Side-chain chemistry of a minibinder against a Bacteroidota DUF4398 protein

A surface that mixes oily and charged groups sets a binder two tasks at once: covering the nonpolar side chains while leaving the charges with either water or a suitable partner. The largely helical site on this DUF4398 domain-containing protein from Bacteroidota posed that problem, with phenylalanine, leucine and methionine lying among lysines and acidic residues. The starting minibinder, 89 residues long, faced it with several β-strands and a helix.

Target sequence: MRPTILTLLFFSVTFVVKAQSSNCNMSVTYSEMAFETYKKAYKTSDQDEMTVLLKKAVEESEQASAYALICNCQIAKNYALNAVTFGKKATKESDISEAKKLSKQAMNMSLDVMTATPNCKQ

Starting binder sequence: NEFELDPDKDGLQLVIRAVRESPDEVSLVIRTRIDGDPVRVKRATVSLANFVEWITTLPERLSGYAQEVKRGRADDGRELLVVAWREPQ

Folding the sequences together gives this model.
Amino acid sequence: MRPTILTLLFFSVTFVVKAQSSNCNMSVTYSEMAFETYKKAYKTSDQDEMTVLLKKAVEESEQASAYALICNCQIAKNYALNAVTFGKKATKESDISEAKKLSKQAMNMSLDVMTATPNCKQ
Amino acid sequence: NEFELDPDKDGLQLVIRAVRESPDEVSLVIRTRIDGDPVRVKRATVSLANFVEWITTLPERLSGYAQEVKRGRADDGRELLVVAWREPQ
Repeated sequence: MRPTILTLLFFSVTFVVKAQSSNCNMSVTYSEMAFETYKKAYKTSDQDEMTVLLKKAVEESEQASAYALICNCQIAKNYALNAVTFGKKATKESDISEAKKLSKQAMNMSLDVMTATPNCKQ
Repeated sequence: NEFELDPDKDGLQLVIRAVRESPDEVSLVIRTRIDGDPVRVKRATVSLANFVEWITTLPERLSGYAQEVKRGRADDGRELLVVAWREPQ
């Protein structure tokens, strides 16, 4: 709350922007969820737990891609699909060290969704 | 320093430098670091409305992060905002 107020005051703008649960905002939300889930998969030493987390994170990345598509944000959609690709590869990887590298790449793509959406025109 | 990504911290660090280009435009430099990975830099020029929508969404997901906000002027006098989020250790 406090940072939001400071941001608005800084640019000397009165935002009468209606509350934004835009589909691009939902893409950001699901990508943040995926980012955290991929991070948990990256940090665990239990391969069964990693597989469960990776499958959840892939579903979250798929949701992020769907919302990015609905809001016409091709860049965010592409990053989210890349996260899906890395997450699926990590799920199939038998070498836990390689699965962790792929999970980290999926984390990076999820972060890219979150930082790409300012460019999305909706 | 809240403008710099701390090389000694783990977790996500996100620093956004926003310069007001015109009444309706904001230029962004977005720097991110995850753990010991190389810093990633993304640049964009966006509408002011899109910037505010985007930046106001981030606090909901990053509510546990340490946050710093600074206002100022770029070297050429344009309005400047820097916002930083750092994952708690």

All structures, and all verdicts on whether binding rose, fell or held steady, came from computation rather than experiment. Each design made one substitution in the current lead, which at first was the starting binder.

Design 1. T57A shortened a threonine in the binder's helix that lay against target N25 and hydrogen-bonded to it. The substitution was predicted to be tolerated, and the current lead stayed as it was. Alanine made no lasting contact with the target, which suggested that this polar link contributed little.

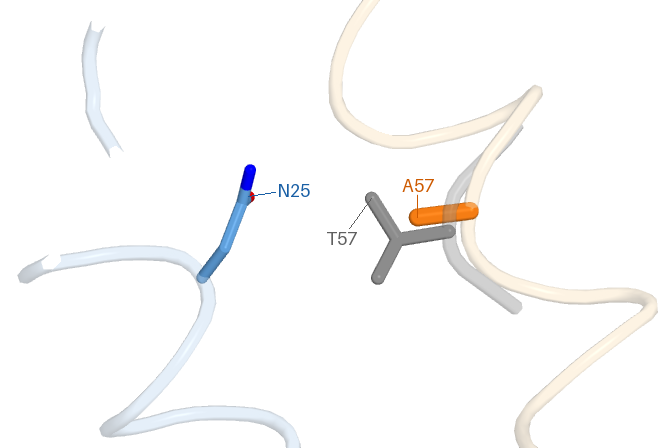
T57A beside target N25, with the old side chain in gray, the new one in orange and target residues in blue. Dashes in these pictures mark polar contacts in a single prediction; the description keeps to bonds found in a majority of the models.

Design 2. R71K exchanged one positive side chain for another on the binder's fourth strand, where arginine rested on target F10. The design ranked about level with the current lead and was not kept. Lysine still leaned on F10 and added a hydrogen bond to its backbone, so either long, basic residue seemed adequate here.

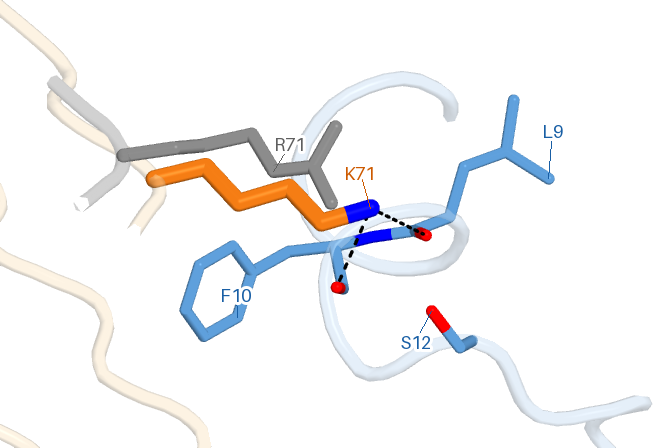
R71K with target L9, F10 and S12.

Design 3. W54E put an acid in place of a helix tryptophan that hydrogen-bonded to the backbone of target M114 and covered target P118. This was a far poorer predicted binder and was dropped. The complex could not be modelled reliably. Tryptophan offers both a broad face for a proline ring and an NH donor for a backbone carbonyl, and glutamate probably suffered from having neither.

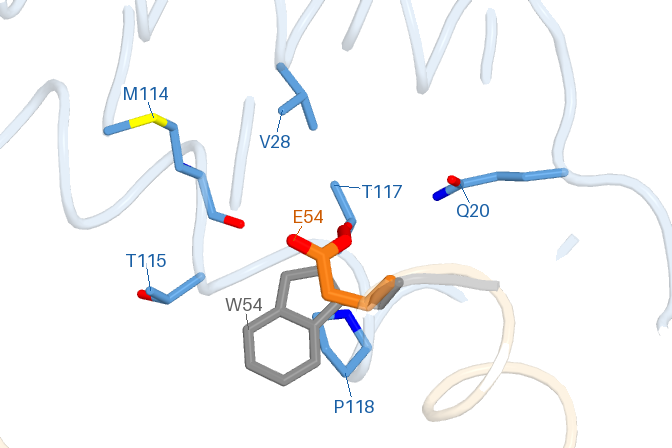
W54E among target Q20, V28, M114, T115, T117 and P118.

Design 4. I34K introduced a positive charge on the binder's second strand, where isoleucine touched target F35, K104 and L111. The design was predicted to bind much worse and was set aside. No dependable binding arrangement emerged. Lysine would presumably have brought its charge into a greasy patch, close to the like charge of target K104.

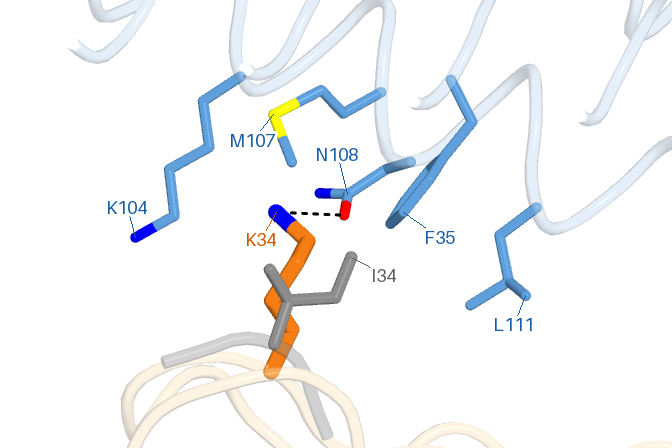
I34K with target F35, K104, M107, N108 and L111.

Design 5. E79I replaced a glutamate lying against target F10 with a branched hydrocarbon on the binder's fifth strand. Predicted binding was essentially unchanged, and glutamate was retained. Isoleucine only grazed target F10 and F11, perhaps too lightly to profit from its nonpolar character.

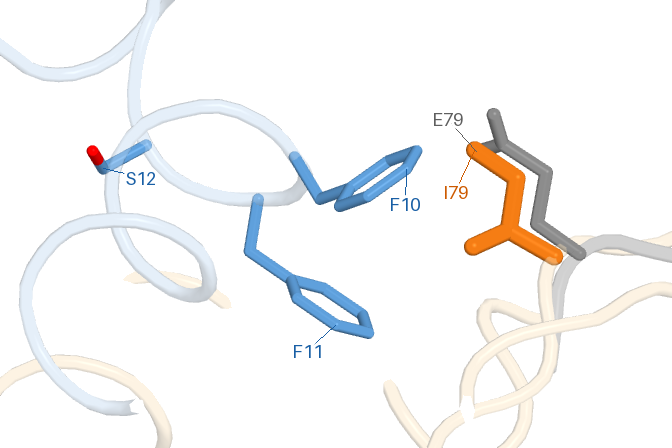
E79I near target F10, F11 and S12.

Design 6. D37E added a methylene to a binder loop aspartate that formed a salt bridge with target K104. The design ranked worse and was not adopted. Its placement on the target was too uncertain for contacts to be read. Since the charge was preserved, the added length or flexibility was the likelier cause.

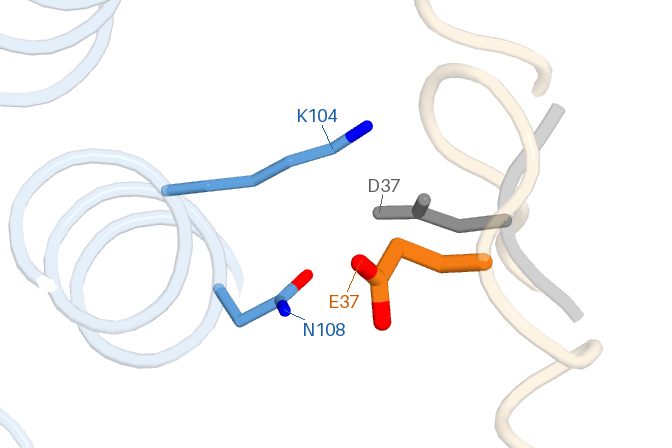
D37E beside target K104 and N108.

Design 7. I34L moved the branch point of the second-strand isoleucine that contacted target F35, K104 and L111. The result was a far better predicted binder and became the current lead. Leucine kept F35 and K104 and met target M107 in place of L111, while binder K42 gained contact with target A116. Branching farther from the backbone probably let an equally nonpolar side chain fit the patch more closely.

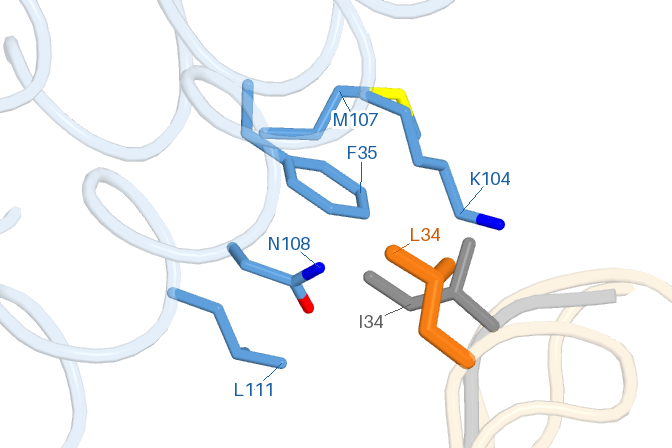
I34L among target F35, K104, M107, N108 and L111.

Design 8. E53Q neutralized a helix glutamate that, in the current lead, touched target Q20 and N25 and hydrogen-bonded to target S22. The substitution was expected to leave affinity about the same and was not carried forward. Glutamine kept only the N25 contact, suggesting that both the charge and the bond to S22 were dispensable.

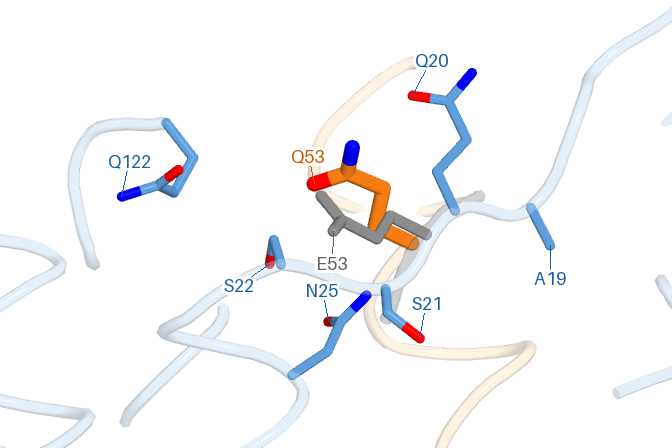
E53Q with target A19, Q20, S21, S22, N25 and Q122.

Design 9. L34E placed a carboxylate where the binder's leucine lay against target F35, K104 and M107. It was predicted to be severely damaging, so leucine stayed. Glutamate still touched M107 and formed a salt bridge with target K39, but lost F35 and K104. Binder K42 also lost its links to target T115 and A116 while bonding to target Y79. The new ion pair apparently could not repay the loss of nonpolar packing.

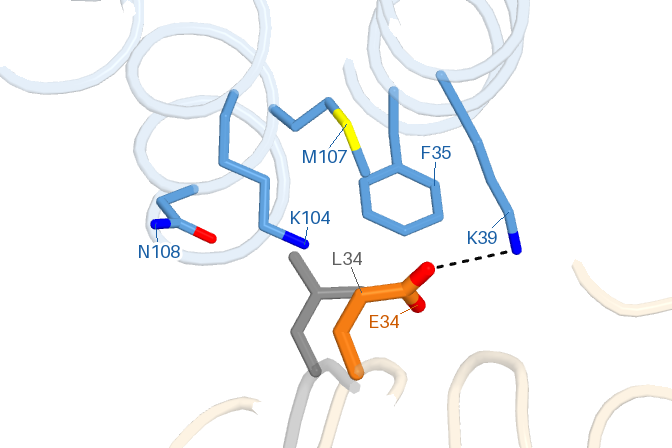
L34E with target F35, K39, K104, M107 and N108.

Design 10. D37E lengthened the loop aspartate paired with target K104, this time in the binder carrying L34. The design was predicted to bind worse and was discarded. Glutamate kept the salt bridge and hydrogen-bonded to target N108, although binder K42 lost touch with target A116. These contacts did not readily explain the decline, but together with design 6 it pointed to a preference for the shorter acid.

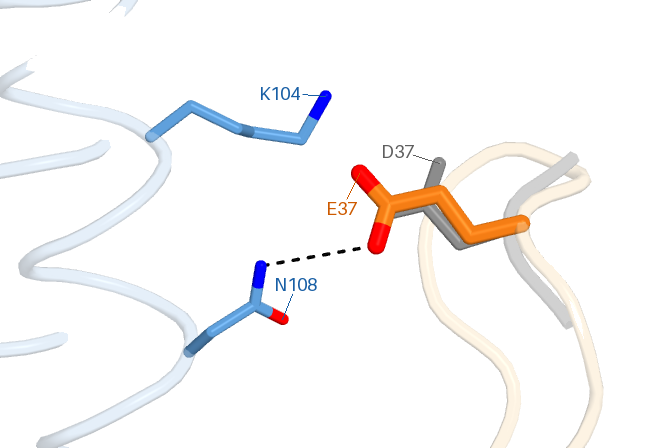
D37E in the L34 binder, beside target K104 and N108.

Design 11. R20I swapped a first-strand arginine resting on target F11 for a compact nonpolar residue. The design ranked much like the current lead, which was kept. Isoleucine found no consistent partner, and the binder settled in a different position: its L28, F51 and L81 left target P118, F11 and F10, respectively, while its E53 bonded to target S21. Arginine thus seemed replaceable, though the movement complicated the comparison.

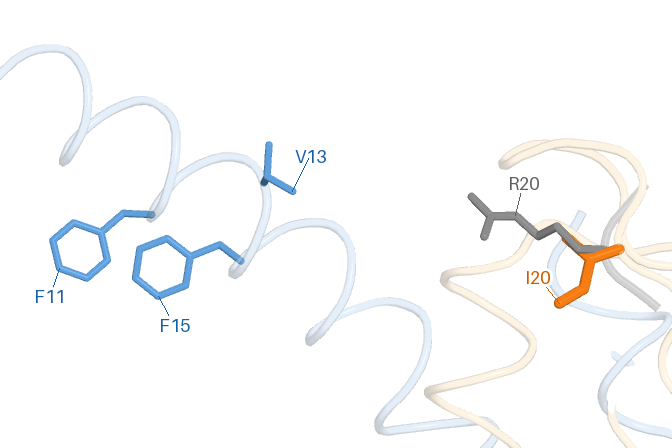
R20I near target F11, V13 and F15.

Design 12. L12I shifted the branch of a first-strand leucine that sat against target F35 and L111. The substitution was expected to reduce affinity sharply and was rejected. Isoleucine touched the same residues, and binder L34 added target N108, so the contacts did not account for the loss. Possibly branching next to the backbone suited this patch poorly, as it seemed to at binder position 34.

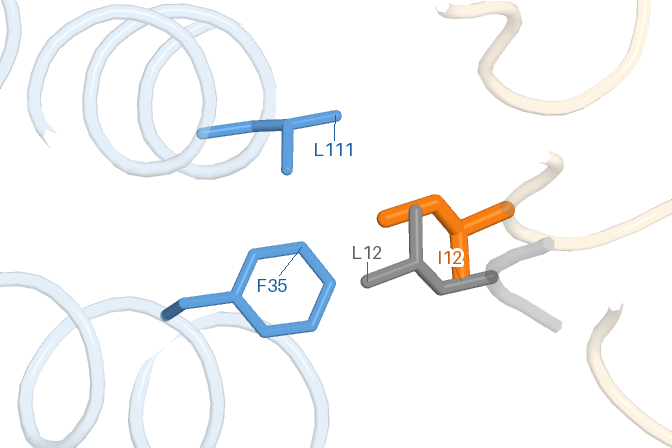
L12I against target F35 and L111.

Design 13. D35Q replaced the binder's other loop aspartate paired with target K104 with a longer, neutral amide. This was a poorer predicted binder and did not replace the current lead. The salt bridge gave way to a backbone hydrogen bond with K104, and binder T32 lost contact with target L111. Removing the charge was the likely cost, although length changed too.

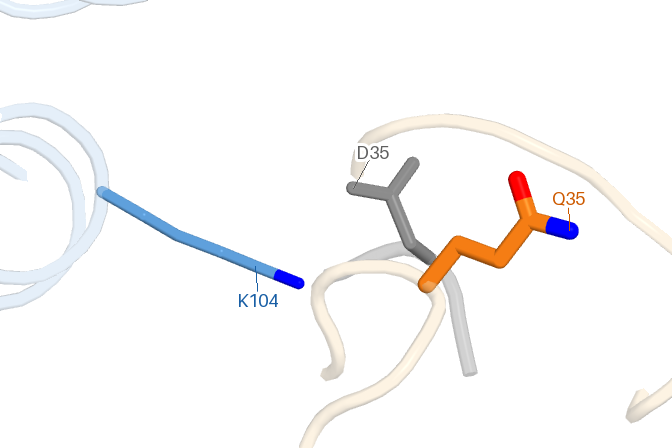
D35Q beside target K104.

Design 14. L34Q tested an uncharged polar side chain in place of the leucine touching target F35, K104 and M107. The design ranked far worse, and leucine again remained. Glutamine held only M107, and binder K42 lost target A116. Alongside the lysine and glutamate results, this implied that the patch disfavored polar groups whether or not they were charged.

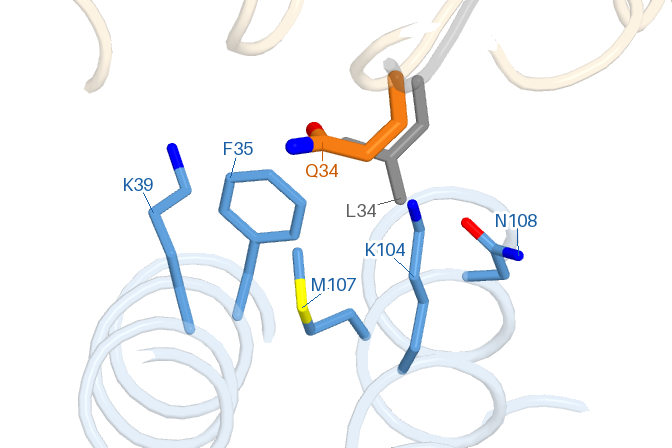
L34Q with target F35, K39, K104, M107 and N108.

Design 15. R71F put an aromatic ring in place of the fourth-strand arginine, which in the current lead touched target L9 and hydrogen-bonded to target S12. The substitution was predicted to be damaging and was not kept. Phenylalanine lay against target F10 instead, and binder K42 lost its links to target T115 and A116. Since lysine had been tolerated earlier, the position may have favored a flexible hydrogen-bond donor over a rigid ring.

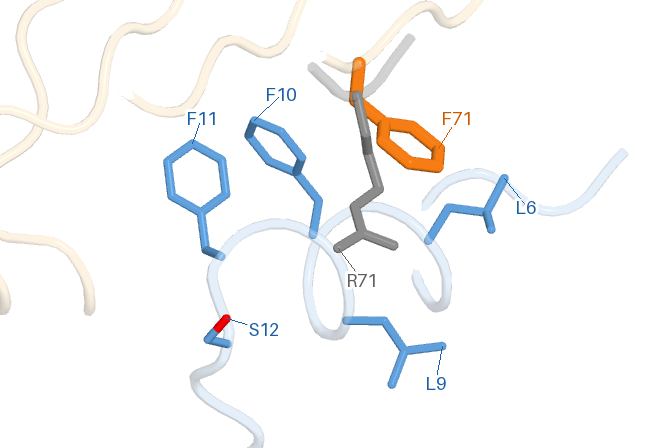
R71F among target L6, L9, F10, F11 and S12.

Design 16. A44M extended a small third-strand residue that touched target N119. The design was predicted to bind better and took over as the current lead. Methionine reached target P118 as well as N119, while binder R40 and V46 gained contacts with target N108 and N119, respectively. The flexible, nonpolar chain probably filled space beside the proline that alanine had left open.

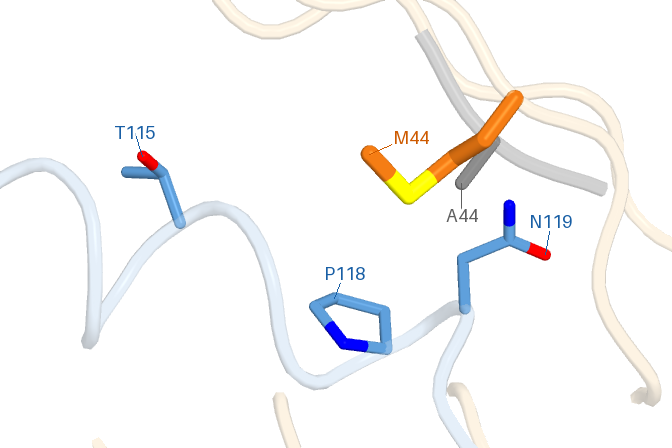
A44M with target T115, P118 and N119.

Design 17. P59T replaced a proline in the binder's helix that had no regular contact with the target. The substitution was predicted to be advantageous and joined L34 and M44 in the current lead. Threonine touched target P3. Binder L34 picked up target L111, binder R61 formed a salt bridge with target E32 and binder L62 also met E32, though binder E53 no longer lay against target N25. Restoring the backbone NH that proline lacks may have helped the helix seat itself, in addition to the direct contact.

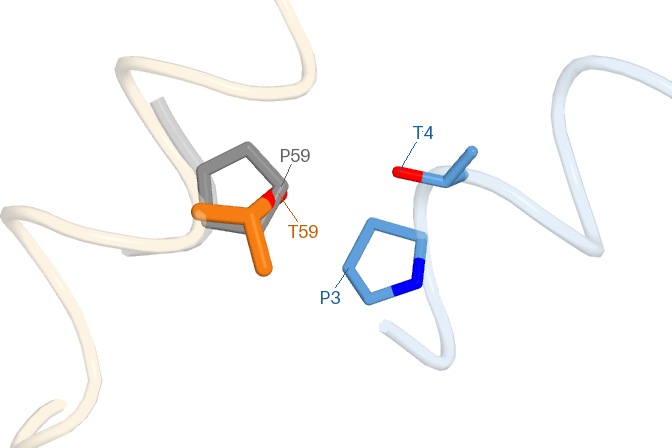
P59T near target P3 and T4.

Design 18. F3Y added a hydroxyl to a loop phenylalanine near the binder's N-terminus that made no persistent target contact. It was predicted to be neutral and was not retained. Tyrosine likewise stayed clear of the target, which probably explained the lack of effect.

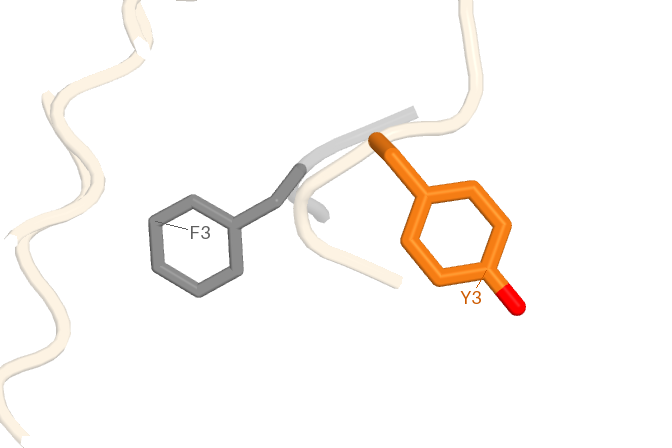
F3Y, with no target residue close enough to be drawn.

The best design overall was design 17, which carried I34L, A44M and P59T. It was a far better predicted binder than the start, and its interface was modelled with confidence.

Final binder sequence: NEFELDPDKDGLQLVIRAVRESPDEVSLVIRTRLDGDPVRVKRMTVSLANFVEWITTLTERLSGYAQEVKRGRADDGRELLVVAWREPQ

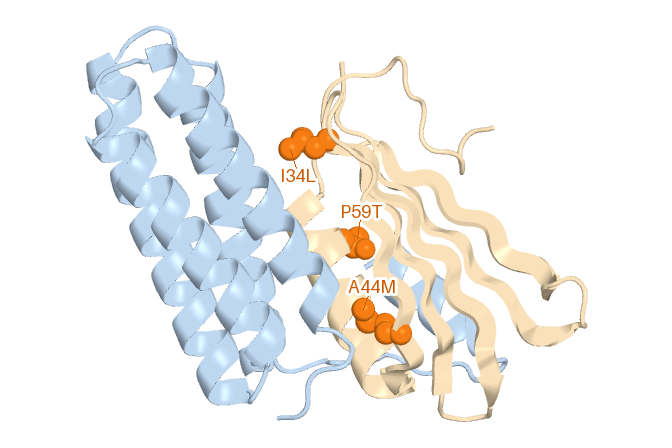
The whole final complex, with the target in pale blue, the binder in pale orange and side chains that differ from the start as orange spheres.

The predictions favored, above all, well-shaped nonpolar side chains on the target patch formed by F35, M107, L111 and the hydrocarbon stem of K104. Leucine was preferred over isoleucine at both binder positions 12 and 34, and lysine, glutamate and glutamine at 34 were all heavily penalized. Around target M114, P118 and N119, they favored keeping binder W54, with its ring and hydrogen-bond donor, over an acid, and placing methionine rather than alanine at 44.

Beside target K104, the predictions favored aspartates at binder positions 35 and 37, with the neutral amide at 35 and the longer acid at 37 best avoided. Threonine was preferred to proline at binder position 59, and arginine or lysine to phenylalanine at 71. Binder positions 3, 20, 53, 57 and 79 accepted the substitutions tried, whereas the salt bridges from binder R40 and K42 to target D112 went untested. Adding hydrophobicity was not enough in itself: the predicted gains came where a side chain's shape and reach appeared to match the target surface.